The target was the prevent-host-death protein from Aureimonas.

Target sequence: MFVPKGDEHLTLADCARAKRNCALLIKARGKVPILLEIWEDIKAFERQLMNNDNLDLEVEMALRGAA

Starting antibody Fv, with the heavy chain (HC) and light chain (LC) each numbered sequentially: VH: QVQLPESGPRLVKPSETLSLTCSVSGELDSTDIFIWTWIRQHPGKGLEWIGNILVFGLTGYSPSLKTRLTISIDTSKNQFYLRLNSATAADTAVYYCARREFDYNERRNKVINKMVWGQGTTVTVSS VL: DIVMTQSPLSLPVTPGEPASISCRSSQSFLSSNGNSNSDWYLQKPGQSPQLLIYLVSDRASGVPDRFSGSGSGTYFTLKISRVEAEDVGVYYCMQSLGSLSTFGQGTKVEIK

All structures and binding outcomes described here were predicted by computation, and none was measured experimentally.

## Mutant 1: HC Phe56 and HC Phe102

HC Phe56 to Leu in CDR-H2, combined with HC Phe102 to Leu in CDR-H3, ranked far worse than the starting design, which remained the working design. The ring of HC Phe56 had sat among target Leu10, Asp14, Cys15, Ala18, Asp41, Ile42 and Phe45, while HC Phe102 had covered target Leu25, Ile34 and Ile38. The mutant could not be placed reliably on the target. Leucine is hydrophobic but smaller and not flat, so it may have underfilled either site.

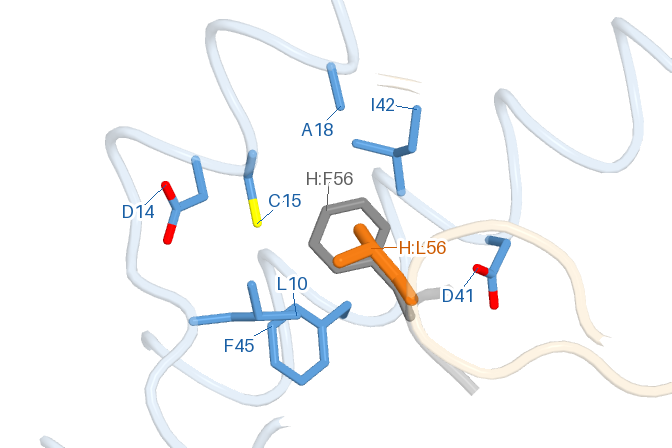
HC Phe56 to Leu is shown with the old side chain in gray, the new one in orange and target residues, including Leu10, Ile42 and Phe45, in blue. These views use one predicted model apiece and draw its polar contacts as dashes; the text counts only contacts that most of the models share.

## Mutant 2: HC Tyr104

The single CDR-H3 mutation HC Tyr104 to Lys ranked far worse than the working design. The tyrosine had rested on a nonpolar patch formed by target Leu24, Leu25 and Ala28, and no dependable binding mode emerged with lysine. A flexible, charged chain was probably a poor substitute for a broad ring on this surface.

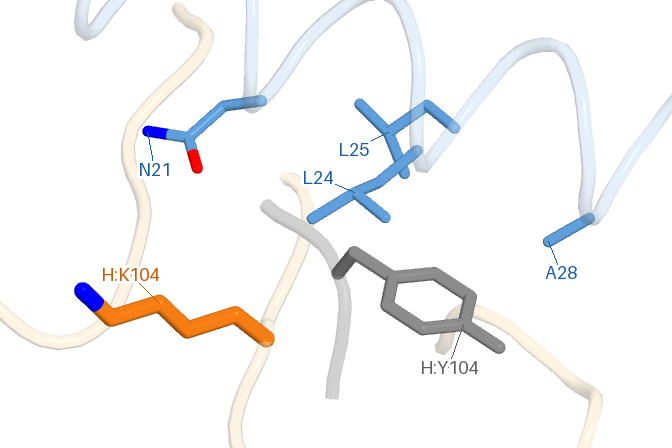
HC Tyr104 to Lys is shown beside target Asn21, Leu24, Leu25 and Ala28.

## Mutant 3: HC Leu58 and LC Asp58

With HC Leu58 to Val in CDR-H2 and LC Asp58 to Arg in CDR-L2, the antibody ranked far worse. HC Leu58 had lain against target Glu37 and Asp41, with a backbone hydrogen bond to the latter, and LC Asp58 had formed a salt bridge with target Arg29. The new contacts were uncertain. The introduced arginine may have repelled target Arg29, or the beta-branched valine may have fitted poorly beside target Asp41.

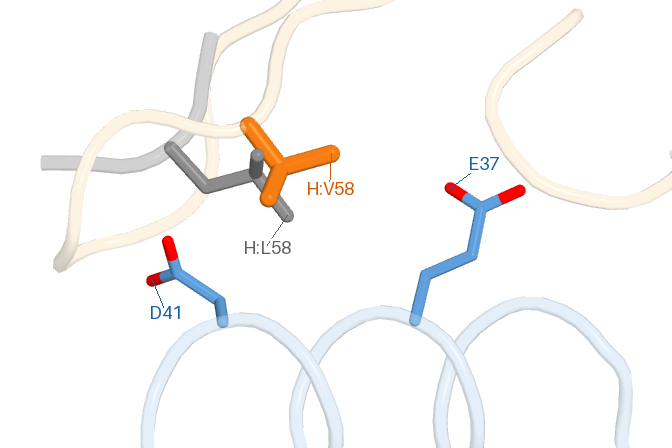
HC Leu58 to Val is shown with target Glu37 and Asp41.

## Mutant 4: HC Ile33 and HC Asn109

Pairing HC Ile33 to Phe in CDR-H1 with HC Asn109 to Leu in CDR-H3 left the ranking about the same, and neither was kept. The phenylalanine retained the isoleucine's contacts with target Asn21, Cys22 and Ile38 and also reached Ala18, Leu25 and Ile42. HC Leu109 only grazed target Ala28, where the asparagine had lacked a stable partner.

Losses elsewhere may have offset the added packing. HC Glu106 lost its salt bridge to target Arg20, HC Asp32 left target Ala18, and LC Asn37 left target Ile34.

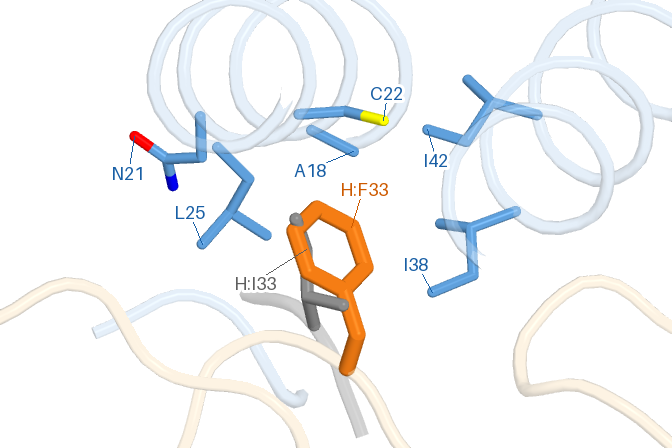
HC Ile33 to Phe is shown among target Ala18, Asn21, Cys22, Leu25, Ile38 and Ile42.

## Mutant 5: HC Phe102 and HC Asp103

The adjacent CDR-H3 mutations HC Phe102 to Ala and HC Asp103 to Gly together ranked worse. The phenylalanine had spanned target Leu25, Ile34 and Ile38, whereas the aspartate had only brushed target Asn21 and Leu25. The mutant's position on the target was unresolved. Alanine would leave much of that hydrophobic surface uncovered, and glycine could loosen the loop, so either might have contributed.

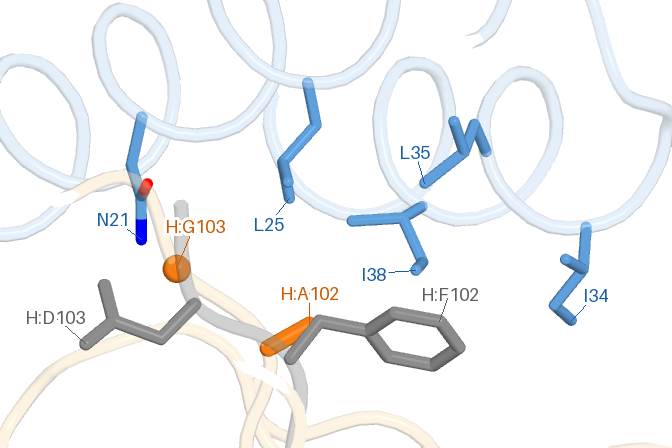
HC Phe102 to Ala and HC Asp103 to Gly are shown with target Asn21, Leu25, Ile34, Leu35 and Ile38.

## Mutant 6: HC Ile33 and LC Leu55

A mutant carrying HC Ile33 to Leu in CDR-H1 and LC Leu55 to Arg in CDR-L2 ranked worse than the working design. HC Ile33 had contacted target Asn21, Cys22 and Ile38, and LC Leu55 had leaned on target Arg29 and Val32. No trustworthy arrangement was obtained for the mutant. A positive charge next to target Arg29 was a plausible liability, although the altered branching at HC position 33 could also have mattered.

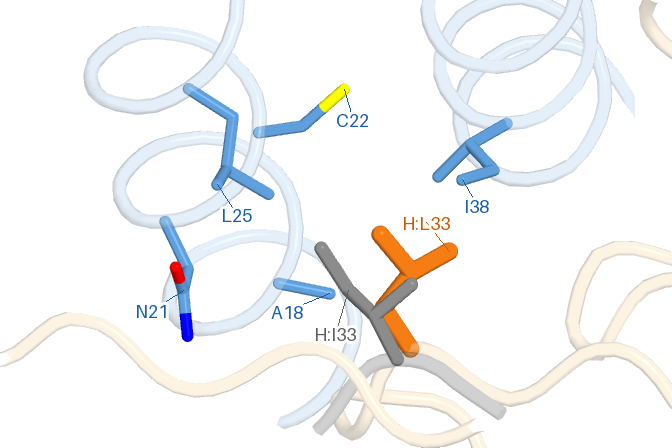
HC Ile33 to Leu is overlaid on the earlier design's pose, near target Ala18, Asn21, Cys22, Leu25 and Ile38.

## Mutant 7: HC Phe56 and LC Gly98

HC Phe56 to Lys was tested with LC Gly98 to Ser in CDR-L3, and the pair ranked far worse. LC Gly98 had made only glancing contact with target Pro33 and Glu37, while HC Phe56 had filled the pocket lined by target Leu10, Ile42 and Phe45. The mutant complex was too uncertain to interpret. Burying a charge in place of the ring would probably be costly, even with target Asp14 and Asp41 nearby, but the lysine was not tested alone.

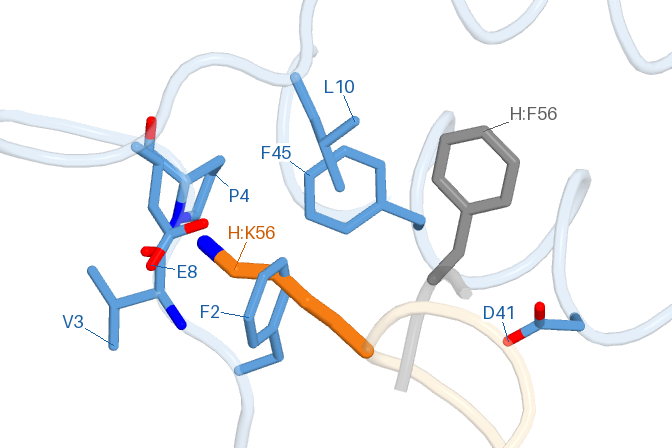
HC Phe56 to Lys is superimposed on the earlier design's pose, with target residues including Phe2, Leu10, Asp41 and Phe45.

## Mutant 8: HC Glu106

Changing HC Glu106 to Asp in CDR-H3 made little difference to the ranking, and the glutamate was retained. It had formed a salt bridge with target Arg20 and touched target Leu24, whereas aspartate, one methylene shorter, held no consistent contact. HC Tyr104 also lost its contact with target Leu25, while LC Leu55 gained a backbone hydrogen bond to target Arg29. Either the lost interactions contributed little or the new bond compensated for them.

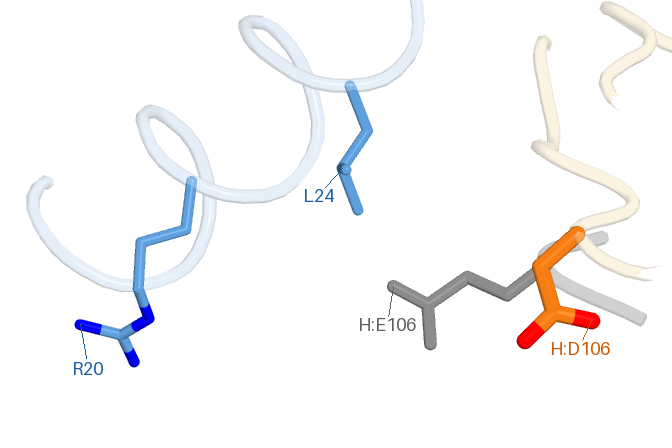
HC Glu106 to Asp is shown near target Arg20 and Leu24.

## Mutant 9: HC Phe56

On its own, HC Phe56 to Leu ranked far worse. The phenylalanine had joined target Leu10 and the helical residues Cys15, Ala18, Ile42 and Phe45 in one cluster, and without it the antibody found no reliable placement. This mutation was therefore sufficient for a large drop like that of mutant 1, though it left the effect of HC Phe102 to Leu unknown. The pocket appeared to need the size or flat shape of the ring as well as its hydrophobicity.

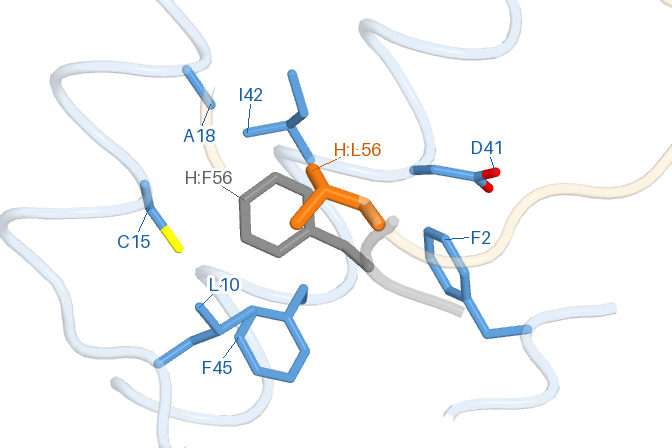
HC Phe56 to Leu is shown among target Phe2, Leu10, Cys15, Ala18, Asp41, Ile42 and Phe45.

## Mutant 10: HC Phe56 and LC Asn33

When HC Phe56 to Ile accompanied LC Asn33 to Glu in CDR-L1, the design ranked far worse. The asparagine had scarcely reached target Lys31, in contrast to the extensive packing of the phenylalanine, and the new contacts could not be assigned. Isoleucine probably shared leucine's inability to fill the pocket, although any effect of the glutamate could not be separated out.

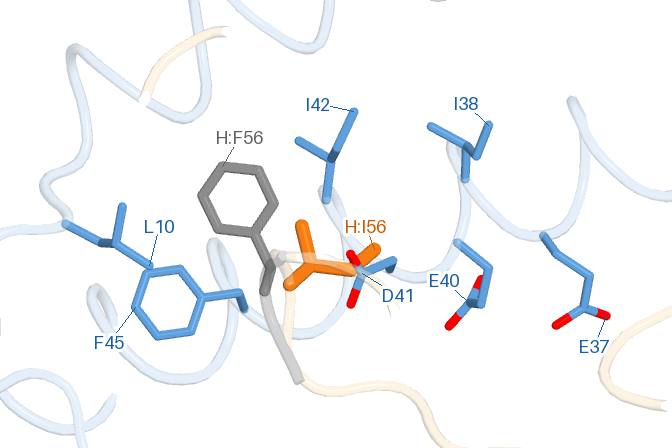
HC Phe56 to Ile is laid onto the earlier design's pose, beside target residues including Leu10, Ile38, Asp41, Ile42 and Phe45.

## Mutant 11: HC Leu54

HC Leu54 to Phe in CDR-H2 ranked better, and this mutant became the working design. Both side chains lay against target Glu37, Ile38 and Asp41, on one face of a helix. Since the partners were unchanged, the contacts alone did not explain the gain, but the broader ring may have covered target Ile38 and the nonpolar portions of its acidic neighbours more fully. Elsewhere, LC Asn35 moved from target Val32 to Pro33, and LC Asn37 lost contact with target Ile34.

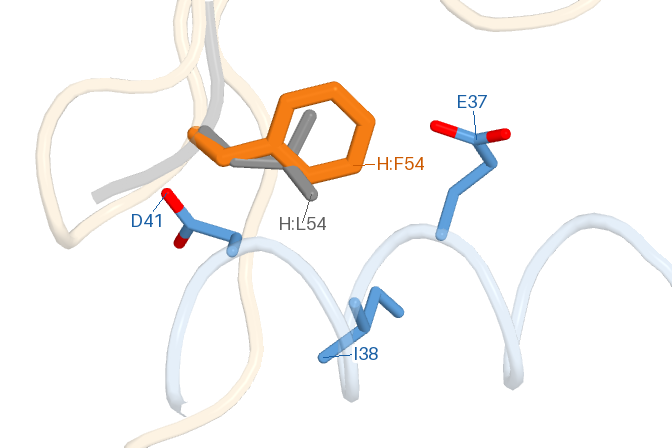
HC Leu54 to Phe is shown against target Glu37, Ile38 and Asp41.

## Mutant 12: HC Asp32

Lengthening HC Asp32 to Glu in CDR-H1 gave a mutant that ranked worse than the new working design. Glutamate preserved the salt bridge to target Arg17 and the packing against Arg17 and Ala18, but lacked the hydrogen bond that aspartate made to target Asn21 in that design. LC Asn35 also parted from target Pro33. The shorter acid may have had the better reach for engaging both polar partners at once.

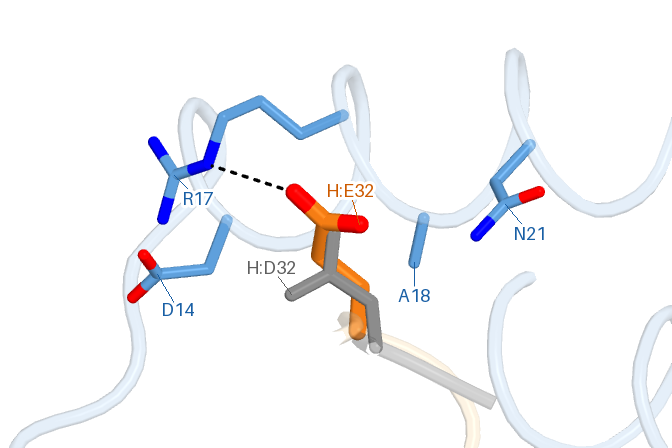
HC Asp32 to Glu is shown with target Asp14, Arg17, Ala18 and Asn21.

## Mutant 13: LC Leu55 and LC Gly98

Together, LC Leu55 to Glu and LC Gly98 to Ser ranked better, and both were carried forward. In the working design, LC Leu55 had touched target Arg29, Val32 and Ile34, and glutamate exchanged this packing for a salt bridge to Arg29. LC position 98 stayed marginal, skimming target Ile34 instead of Glu37. The antibody also shifted: HC Asp32 lost target Arg17 and Ala18, including the salt bridge, while HC Thr31 settled against target Asp14 and Arg17 and made a backbone hydrogen bond to Asn21.

Charge pairing with target Arg29 was a plausible explanation, consistent with the worse ranking of mutant 6, which had arginine at LC position 55. Neither mutant isolated that position, however.

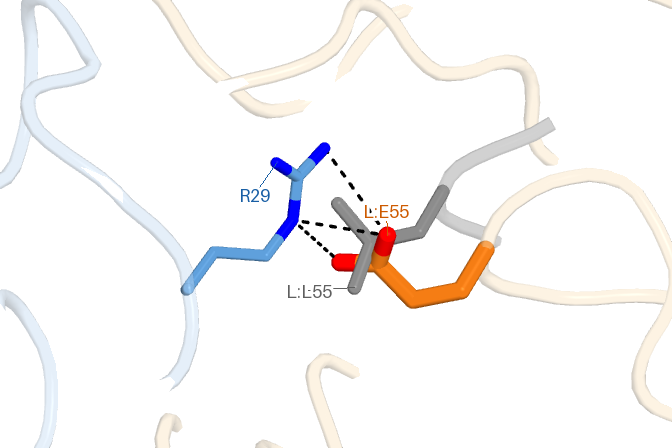
LC Leu55 to Glu is shown with target Arg29, with the old binder laid onto the new pose.

## Mutant 14: HC Leu58 and LC Ser98

Introducing HC Leu58 to Thr and LC Ser98 to Met produced a mutant that ranked better and replaced the working design. HC Leu58 had contacted target Glu37, Ile38 and Asp41. Threonine engaged only Asp41, keeping the backbone hydrogen bond and adding one through its hydroxyl, which the similarly shaped valine of mutant 3 could not offer. The long, nonpolar LC Met98 rested on target Pro33, where serine had hardly met the target.

The binding mode moved again. HC Thr31 gave up its recent contacts, HC Asp32 packed against and hydrogen-bonded to target Asn21, and HC Phe34 reached target Ile38. Either mutation, or the rearrangement, could have accounted for the gain.

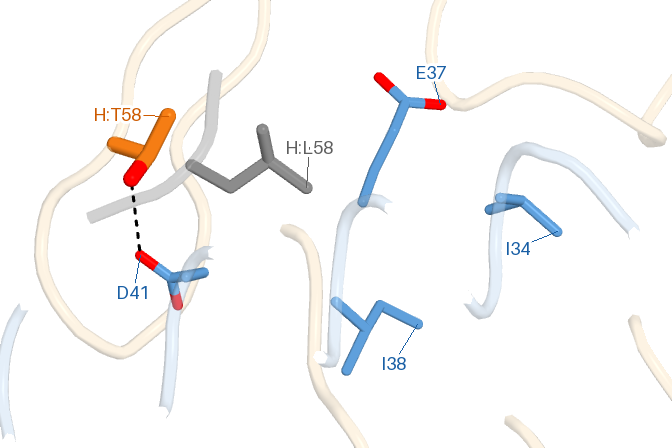
HC Leu58 to Thr is shown alongside target Ile34, Glu37, Ile38 and Asp41.

## Mutant 15: HC Ile33

HC Ile33 to Val ranked about level with the working design and was not adopted. After the shifts in binding mode, the isoleucine touched only Val3 in the target's N-terminal loop, and the smaller valine made no persistent contact. That interaction apparently added little.

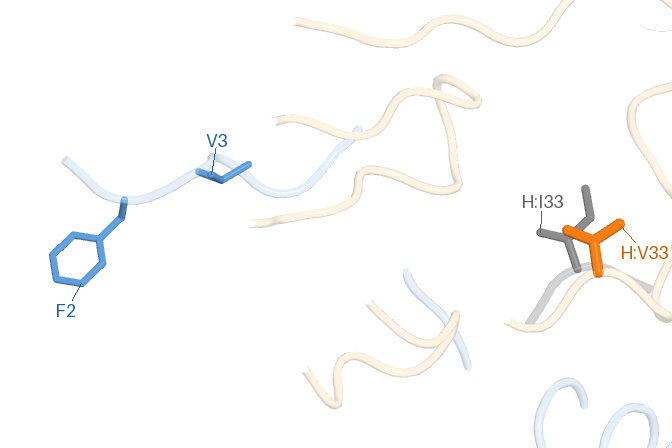
HC Ile33 to Val is shown near target Phe2 and Val3.

## Final design and target preferences

Mutant 14 was the best design overall and ranked far better than the start. It carried HC Leu54 to Phe, HC Leu58 to Thr, LC Leu55 to Glu and LC Gly98 to Met (by way of serine), and its interface was predicted with moderate confidence.

Final sequence: VH: QVQLPESGPRLVKPSETLSLTCSVSGELDSTDIFIWTWIRQHPGKGLEWIGNIFVFGTTGYSPSLKTRLTISIDTSKNQFYLRLNSATAADTAVYYCARREFDYNERRNKVINKMVWGQGTTVTVSS VL: DIVMTQSPLSLPVTPGEPASISCRSSQSFLSSNGNSNSDWYLQKPGQSPQLLIYEVSDRASGVPDRFSGSGSGTYFTLKISRVEAEDVGVYYCMQSLMSLSTFGQGTKVEIK

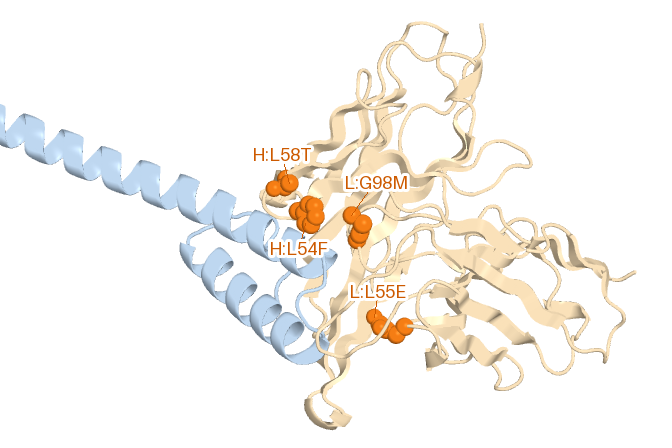
The whole final complex is shown with the target in pale blue, the binder in pale orange and the side chains that differ from the start as orange spheres.

The predictions favored aromatic side chains on the target's nonpolar helical surfaces. The clearest case was HC Phe56, in the pocket formed by target Leu10, Ala18, Ile42 and Phe45. Single mutations also supported HC Phe54 over target Ile38 and HC Tyr104 near target Ala28. HC Phe102 covered target Leu25, Ile34, Leu35 and Ile38, although it was only ever changed alongside another residue.

Around this core, paired mutations suggested a preference for a small hydroxyl side chain at HC position 58 facing target Asp41, an acid at LC position 55 facing target Arg29, and a longer nonpolar side chain at LC position 98 against target Pro33. Aspartate was favored over glutamate at HC position 32, near target Asn21, while modest shortening at HC positions 33 and 106 was tolerated. The predictions argued against replacing the interface rings with smaller or charged side chains and, more tentatively, against placing positive charge near target Arg29.